# Side-chain swaps in a minibinder for a Fusarium tautomerase-like protein

The target is a Fusarium protein containing a tautomerase cis-CaaD-like domain, and the sequence used may cover just one domain. The site spans several strands, neighbouring loops, one face of a helix and the C-terminal stretch.

Target sequence: MDTEQPVICIRYRAAWPSLPRLPLDVSRMQLPSSIHDRQGEIFDRVERILQKNNISGPETEIELVVRRMNPTVLIKSPWKKDSKTKWAQTAEQIVDAMKKHFQSAIHRGLHVEMIAPQNYETVYIGVVEEDVPWDDIRAVAKRHLDSSDATRNYLSTLTLTRRGFSKPEENPITVYIGCLEDSDETKWDGIIDGIESEFRERGWMDIVVHIEHNWPFTRMTVD

Starting binder, 65 residues: MTKAEEFVEKLLEEAKKGEAEFNLKILEEAAEELGEDAEEFILEVFDLVAKLAVKGKVNVESLRR

Predicted starting complex, target first:
Amino acid sequence: MDTEQPVICIRYRAAWPSLPRLPLDVSRMQLPSSIHDRQGEIFDRVERILQKNNISGPETEIELVVRRMNPTVLIKSPWKKDSKTKWAQTAEQIVDAMKKHFQSAIHRGLHVEMIAPQNYETVYIGVVEEDVPWDDIRAVAKRHLDSSDATRNYLSTLTLTRRGFSKPEENPITVYIGCLEDSDETKWDGIIDGIESEFRERGWMDIVVHIEHNWPFTRMTVD
Amino acid sequence: MTKAEEFVEKLLEEAKKGEAEFNLKILEEAAEELGEDAEEFILEVFDLVAKLAVKGKVNVESLRR
């Protein structure tokens, strides 16, 4: 029973009652009829809450979808500097409104997910220049990863690529960290902040860190 | 040459014949005798393969969920 679960908010995401696994996959399954039949009222209430919290506008999309087998109010919106606090408050208000205004058959089955483009838009991967000191960068990152229970013994991938939403060669140099399924992603923001802070102390101002759940490659071919 | 480099060279030879498979089971078997070094072996294999893929030298598939 999830009625007493807190909203989960991390960088680029807010969710209730749980944080669904990325990537952002939406099922073709139909919504339960109880939710489908009330979707207009659900949309209206969610939109008013978003407006009250200054999250509305053309860049914000609201959908009712089945996400990881759960009916979900899915909200896509840009991430801003105040979004972590703002999204936590907004998601709580949406949950409270669903509980207040809808039958338990509707609100107990209805999840809330807010997500920013950083976690669903296509990412482009580029080559990192050979003069970038990967061995030193890796050593810093690995030390932080080994010092945290969330990532120690949960690493699947540790590599250096250019990664982002622009042309491959223009994207930031990124330490890409893949973690096994059981790694607690609510701990990752602190780990990223620690690694990036040490990069800045060492004069590596433009190296960023990305962590995600991933099981990497299973097949390889050559054209 | 590290054990990971040797493993990736074997994968490349198999890929030239069609496709090479390197799922978790295969990697765990290859790392079985490494003990505490198994994590570094697995991380190095994926780093090497990722870099080959970014350079366009190989094509890769994943079982991501």

All structures and binding effects described here were computed rather than measured. Below, residues numbered above 100 are the target's, and lower numbers are the binder's unless stated otherwise. Each step modified the running best, initially the starting binder, and was compared with it.

## Step 1: L24F

The binder bearing L24F was predicted to stick to the target about as well as the running best. Leu24, in helix 2, had no consistent target contact, whereas phenylalanine reached Ser156, Leu180 and Pro216. However, Phe22 lost Arg219, Ala50 lost Phe217 and Leu63 lost Thr218, which may have cancelled the gain. The swap was not kept.

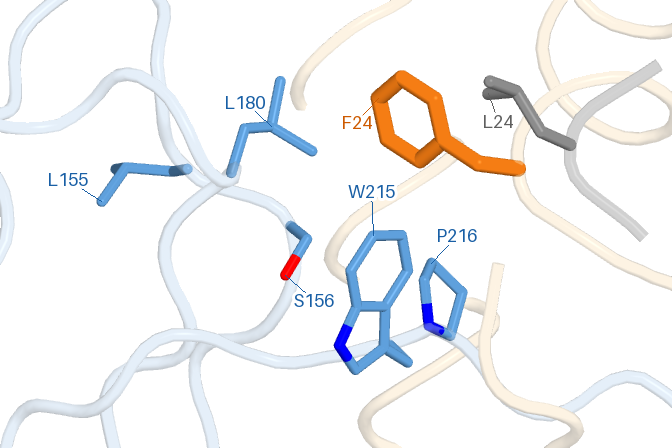
L24F near target Ser156, Leu180 and Pro216, with the old side chain gray, the new one orange and target residues blue. In every panel, a dashed line is a polar contact in that particular model; the text counts only contacts that most of the models share.

## Step 2: N59Y

The N59Y variant showed far poorer predicted binding. Asn59, in the binder's short strand, had paired backbone to backbone with Thr221 and hydrogen-bonded to Asp223. With tyrosine, the binder could not be placed reliably. Perhaps the ring was too bulky for a spot suited to a compact amide. Asn59 stayed.

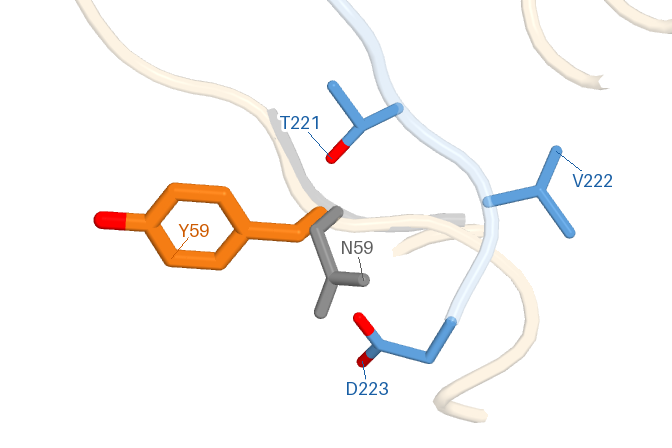
N59Y beside target Thr221, Val222 and Asp223.

## Step 3: V49I and N59Y

With V49I and N59Y, the binder was expected to bind far less avidly. Val49, in helix 3, had rested against Phe217 and Met220, but the variant gave no trustworthy arrangement to inspect. N59Y alone had already caused such a drop, so this said little about isoleucine. Both swaps were discarded.

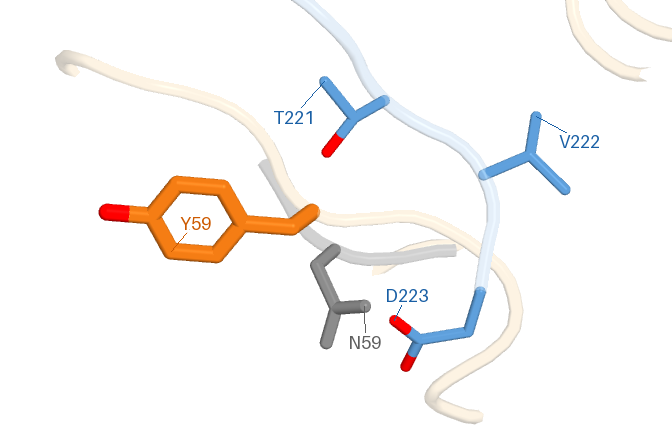
N59Y, from the double swap, near target Thr221, Val222 and Asp223.

## Step 4: G18A and S62M

The binder bearing G18A and S62M was predicted to stick worse than the running best. Ser62, just past the strand, had hydrogen-bonded to the backbone of Trp215 and Pro216. Methionine, lacking a hydroxyl, instead leaned against Asn214, Trp215 and Phe217.

In the loop after helix 1, Ala18 lost glycine's faint touch on Thr221. The Ala15–Thr221 contact also went, as did the Ala20–Met220 and Phe22–Thr218 backbone bonds. Either swap could have been responsible, and neither was kept.

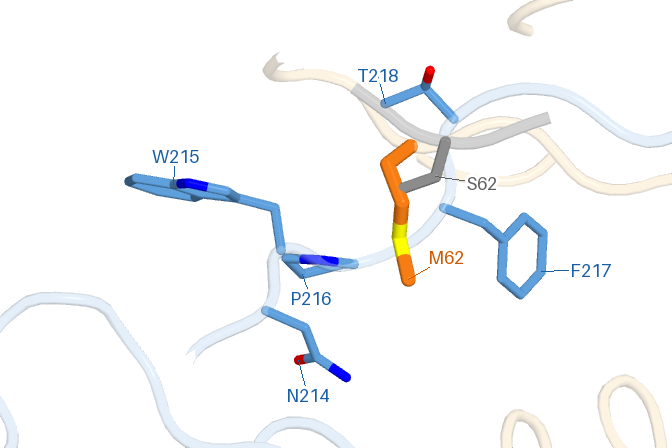
S62M beside the target stretch from Asn214 to Thr218.

## Step 5: E40D and V54A

The E40D and V54A variant showed essentially unchanged computed binding. In helix 3, Glu40 had formed salt bridges with Arg138 and Lys142, while the shorter aspartate held only Arg138. Val54 had sat against Ile125, Gly126 and Val127, which alanine merely grazed. Ala50 gained Thr159, and Phe22 lost its packing against Thr218 and Arg219. Both positions appeared to tolerate trimming, but the running best stood.

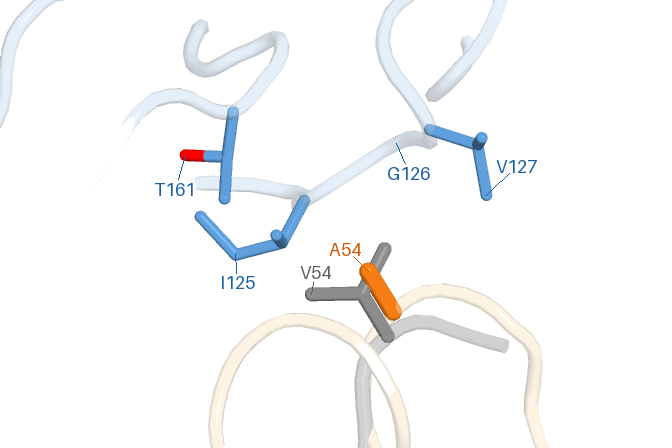
V54A near target Ile125, Gly126, Val127 and Thr161.

## Step 6: F22N

With F22N, the binder was expected to bind much as before. Phe22 had lain along Phe217 through Met220 and made a backbone bond to Thr218, whereas asparagine only brushed Thr218. The loop's contacts were reshuffled: Ala15 moved from Met220 to Val222, Ala20 met Arg219 and Asn23 met Phe217, while the Glu19 salt bridge and Ala20 backbone bond disappeared. The new contacts may have compensated for the ring. Phe22 was retained.

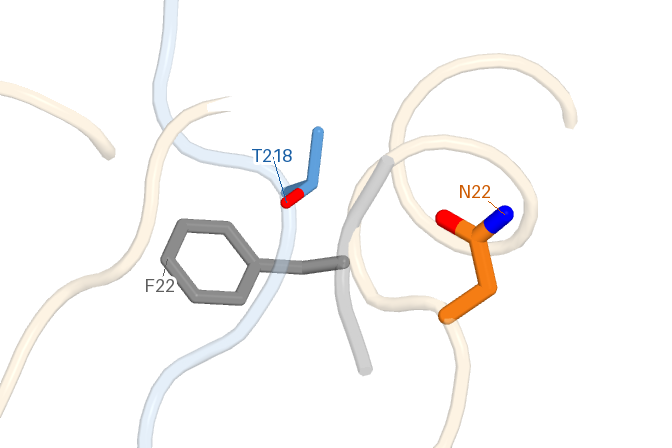
F22N near target Thr218, with the old binder laid onto the new pose.

## Step 7: R64K

The binder bearing R64K was predicted to stick about as well as the running best. Arg64, in the binder's tail, had only skimmed Trp215, and lysine kept the positive charge without any lasting contact. There was apparently little to lose here. The swap was not adopted.

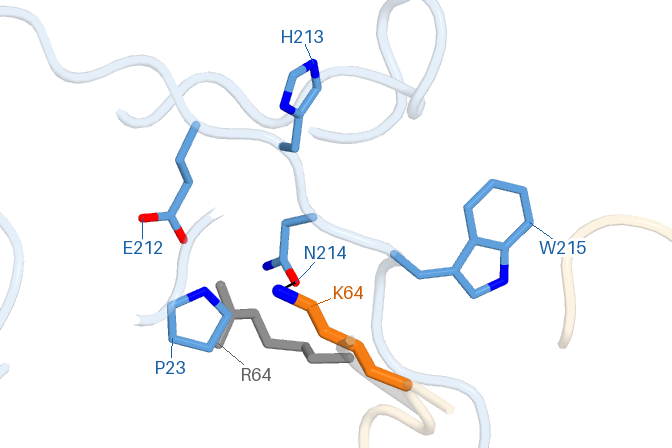
R64K near the target's Pro23 and its Glu212 to Trp215 stretch.

## Step 8: G18E and V60Q

The G18E and V60Q variant showed poorer predicted binding. Gln60 still met Phe217 as the strand's valine had, but brought a polar amide to an aromatic surface. Glu18 found no stable partner. Glu21 took over the Arg219 salt bridge from Glu19 and Leu63 reached Trp215, while Ala15 lost Met220 and Thr221.

As in step 4, replacing Gly18 coincided with a loosened Ala15. The loop may have needed glycine's flexibility, though neither step isolated that swap. The pair was dropped.

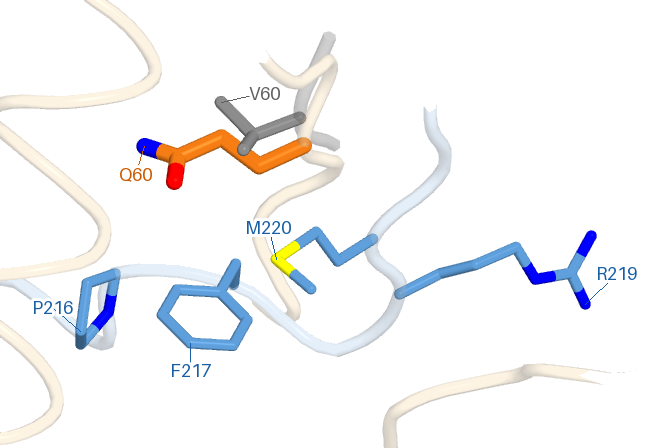
V60Q among target Pro216, Phe217, Arg219 and Met220.

## Step 9: R64N

With R64N, the binder was expected to bind just about as before. Asparagine settled against Trp215 more closely than arginine had, while Phe22 lost its packing against Thr218 and Arg219. Removing this positive charge seemed to matter little, and the running best was unchanged.

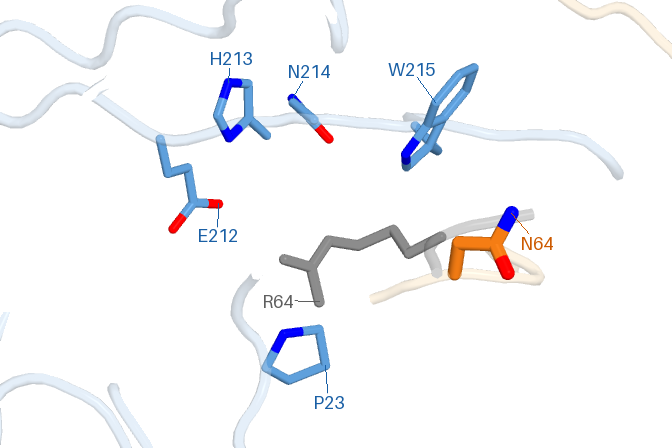
R64N near the target's Pro23, Asn214 and Trp215.

## Step 10: R64E and R65L

The binder bearing R64E and R65L was predicted to stick roughly as well as the running best. Arg64 had grazed Trp215, and Arg65 the target's Pro23 and Arg68. Neither replacement held a target contact. Since even charge reversal was tolerated, the tail tip probably contributed little. Neither swap was carried forward.

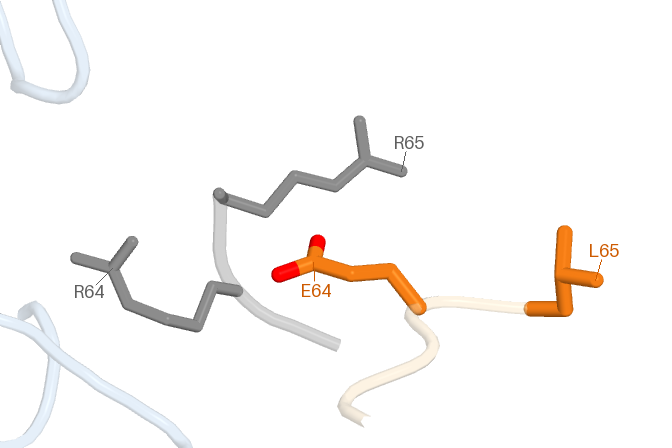
R64E and R65L, with the old binder laid onto the new pose and no target residue close enough to draw.

## Step 11: G18Y and V58S

The G18Y and V58S variant showed far poorer predicted binding, and its position on the target was uncertain. Val58, just before the strand, had joined Leu12, Ala15, Phe22 and Val49 around Met220. A small polar serine could have weakened that hydrophobic cluster, tyrosine could have strained the glycine loop, or both. The pair was discarded.

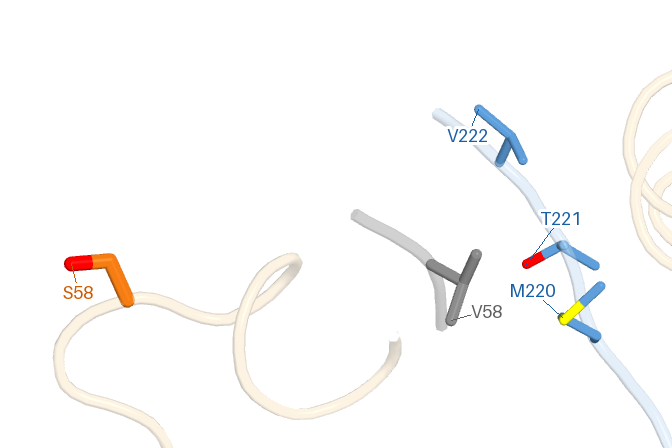
V58S near target Met220, Thr221 and Val222, with the variant laid onto the earlier design's pose.

## Step 12: E39A and K57Q

With E39A and K57Q, the binder was expected to bind far less avidly. Glu39, in helix 3, had formed a salt bridge with Lys142 while sitting near the like-charged Asp146. Lys57, in a loop, had only brushed Val222. No dependable complex emerged, so the contacts could not explain the drop or apportion it. Both swaps were dropped.

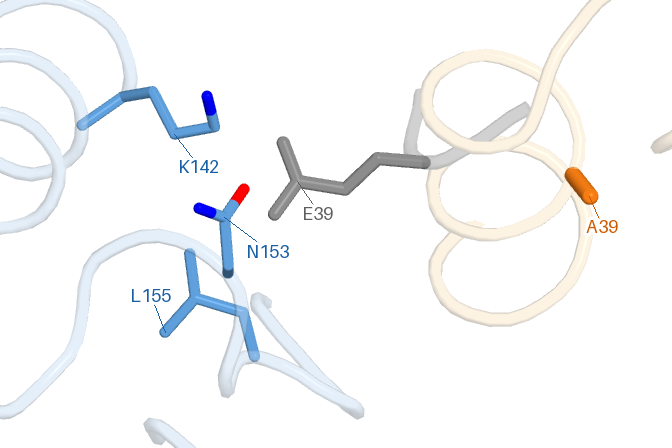
E39A near target Lys142, Asn153 and Leu155, with the variant laid onto the earlier design's pose.

## Step 13: L24R

The binder bearing L24R was predicted to stick better than the running best. Where leucine had lacked a partner, arginine lay against Trp215, and Leu27 and Phe46 gained contacts with that tryptophan too. Arginine's long chain and flat, charged tip suit an aromatic face. Phe24 had not engaged Trp215 this way, suggesting that where the side chain landed mattered more than added bulk. This became the running best.

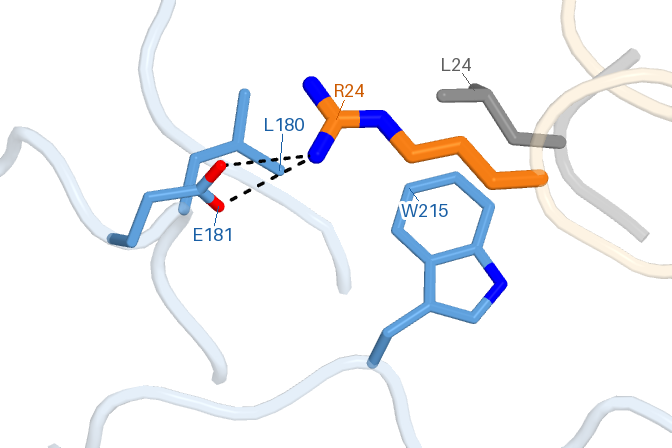
L24R beside target Leu180, Glu181 and Trp215.

## Step 14: E19M and E39Q

The E19M and E39Q variant showed better predicted binding. In the loop, Met19 gave up glutamate's salt bridge to Arg219 but lay along both Arg219 and Thr221. Gln39 traded the Lys142 salt bridge for hydrogen bonds to the backbone of Arg152, Tyr154 and Leu155, and nestled against Asn153 and Leu155. Ala50 gained Thr159, while Asn23 and Leu63 lost Thr218.

Glutamine can both donate and accept hydrogen bonds, which the alanine side chain of step 12 could not, and it avoids repulsion from Asp146. That is a plausible benefit, but neither swap was tested alone. Both joined L24R in the running best.

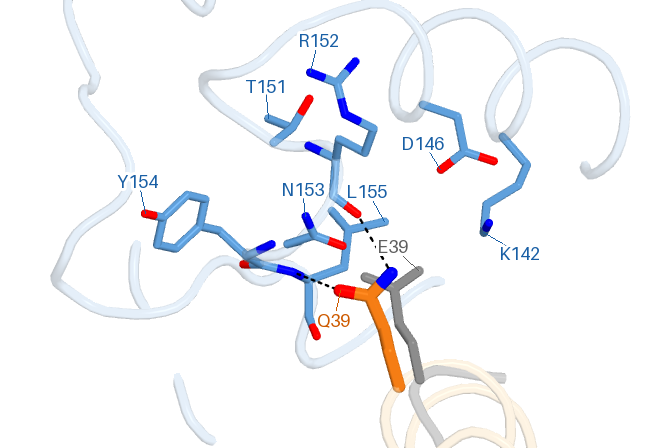
E39Q with target Lys142, Asp146 and the Thr151 to Leu155 loop.

## Step 15: E61Y

With E61Y, the binder was expected to bind much as before. Tyrosine preserved the strand's backbone pairing with Thr218 and Arg219. It lost the Arg219 salt bridge but lay against Arg219 and Thr221, hydrogen-bonding to the latter. Leu11 also reached Met220, and Asn59 gained a bond to Thr221. The exchange looked even, so Glu61 stayed.

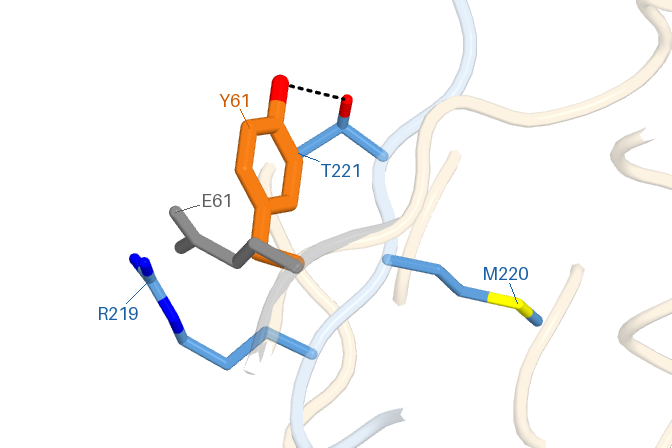
E61Y beside target Arg219, Met220 and Thr221.

## Step 16: E61P

The binder bearing E61P was predicted to stick worse than the running best. Proline, which has no backbone NH to donate, lost the pairing with Thr218 and Arg219 and only skimmed Arg219, although Leu11 gained Met220. Tyrosine had shed the salt bridge without penalty, so the backbone bonds were probably what counted. The swap was not kept.

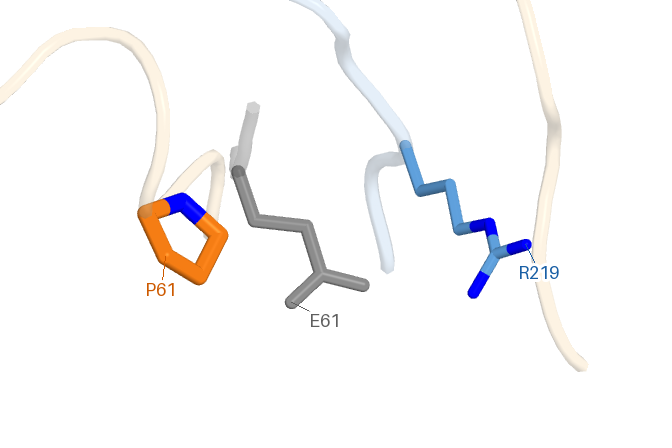
E61P next to target Arg219.

## Step 17: A20L and R64N

The A20L and R64N variant showed poorer predicted binding. Leu20 kept the loop's backbone bond to Met220, and position 64 had no regular contact before or after. Leu11 gained Met220, while Phe22 lost its packing against Thr218 and Arg219, a loss also seen without penalty in step 9. The contacts therefore left the drop unexplained. R64N had been neutral on the earlier design, which tentatively implicated the bulkier leucine. Neither was adopted.

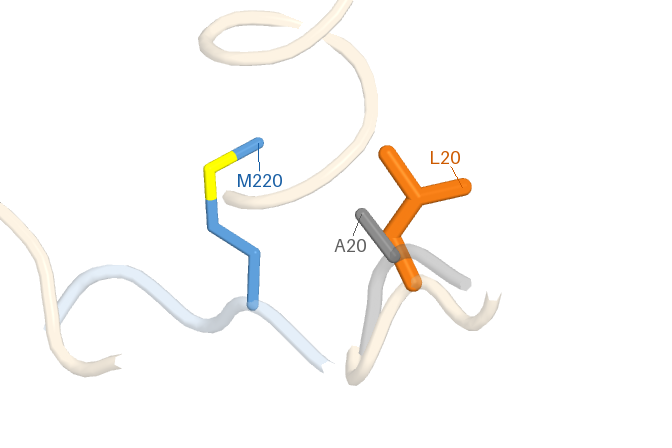
A20L next to target Met220.

## Step 18: L11M

With L11M, the binder was expected to bind just about as before. Leucine and methionine at this helix 1 position both only grazed Met220, so the more flexible side chain seemed to add nothing. Leu11 stayed.

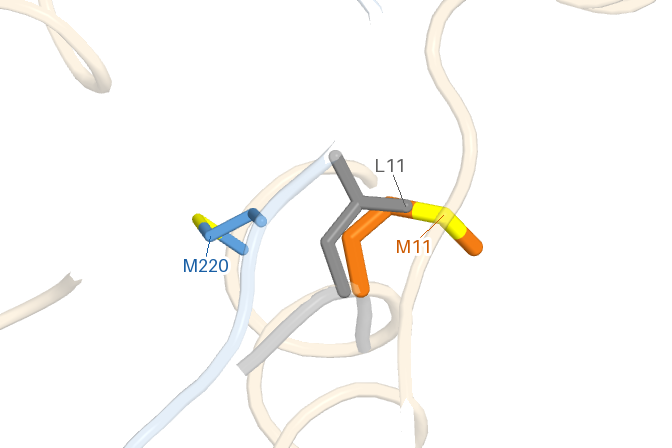
L11M near target Met220.

## What this target wants from a binder

The best design came from step 14 and carried E19M, L24R and E39Q. It had a confidently modelled interface and was predicted to bind far better than the start.

Final sequence: MTKAEEFVEKLLEEAKKGMAEFNRKILEEAAEELGEDAQEFILEVFDLVAKLAVKGKVNVESLRR

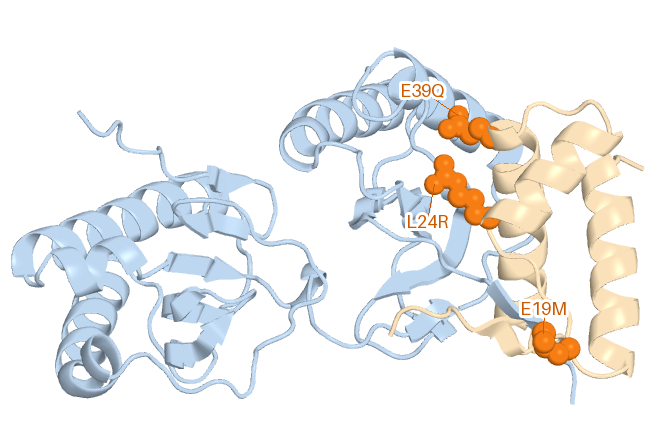
The final complex, with the target pale blue, the binder pale orange and side chains that differ from the start as orange spheres.

The predictions favored backbone pairing with the target's Thr218 to Thr221 stretch, with a compact asparagine at 59 and a residue able to donate a backbone hydrogen bond at 61. Around it, the best design covered Phe217 and Met220 with nonpolar side chains, including Leu12, Ala15, Phe46, Val49, Val58 and Val60. Leu43 and Asp47 held the target's strands, the latter bonding to Thr159 and the helical Trp134.

They also favored arginine at 24, against Trp215 and Leu180, and the combination of methionine at 19 with a neutral amide at 39 facing the exposed loop backbone. Positions 22, 40, 54, 64 and 65 tolerated the changes tried.

The clearest things to avoid were tyrosine at 59 and proline at 61. Replacing Gly18, enlarging Ala20, making 58 or 60 polar, removing the Ser62 hydroxyl and combining E39A with K57Q were also disfavored, though that evidence came only from paired swaps.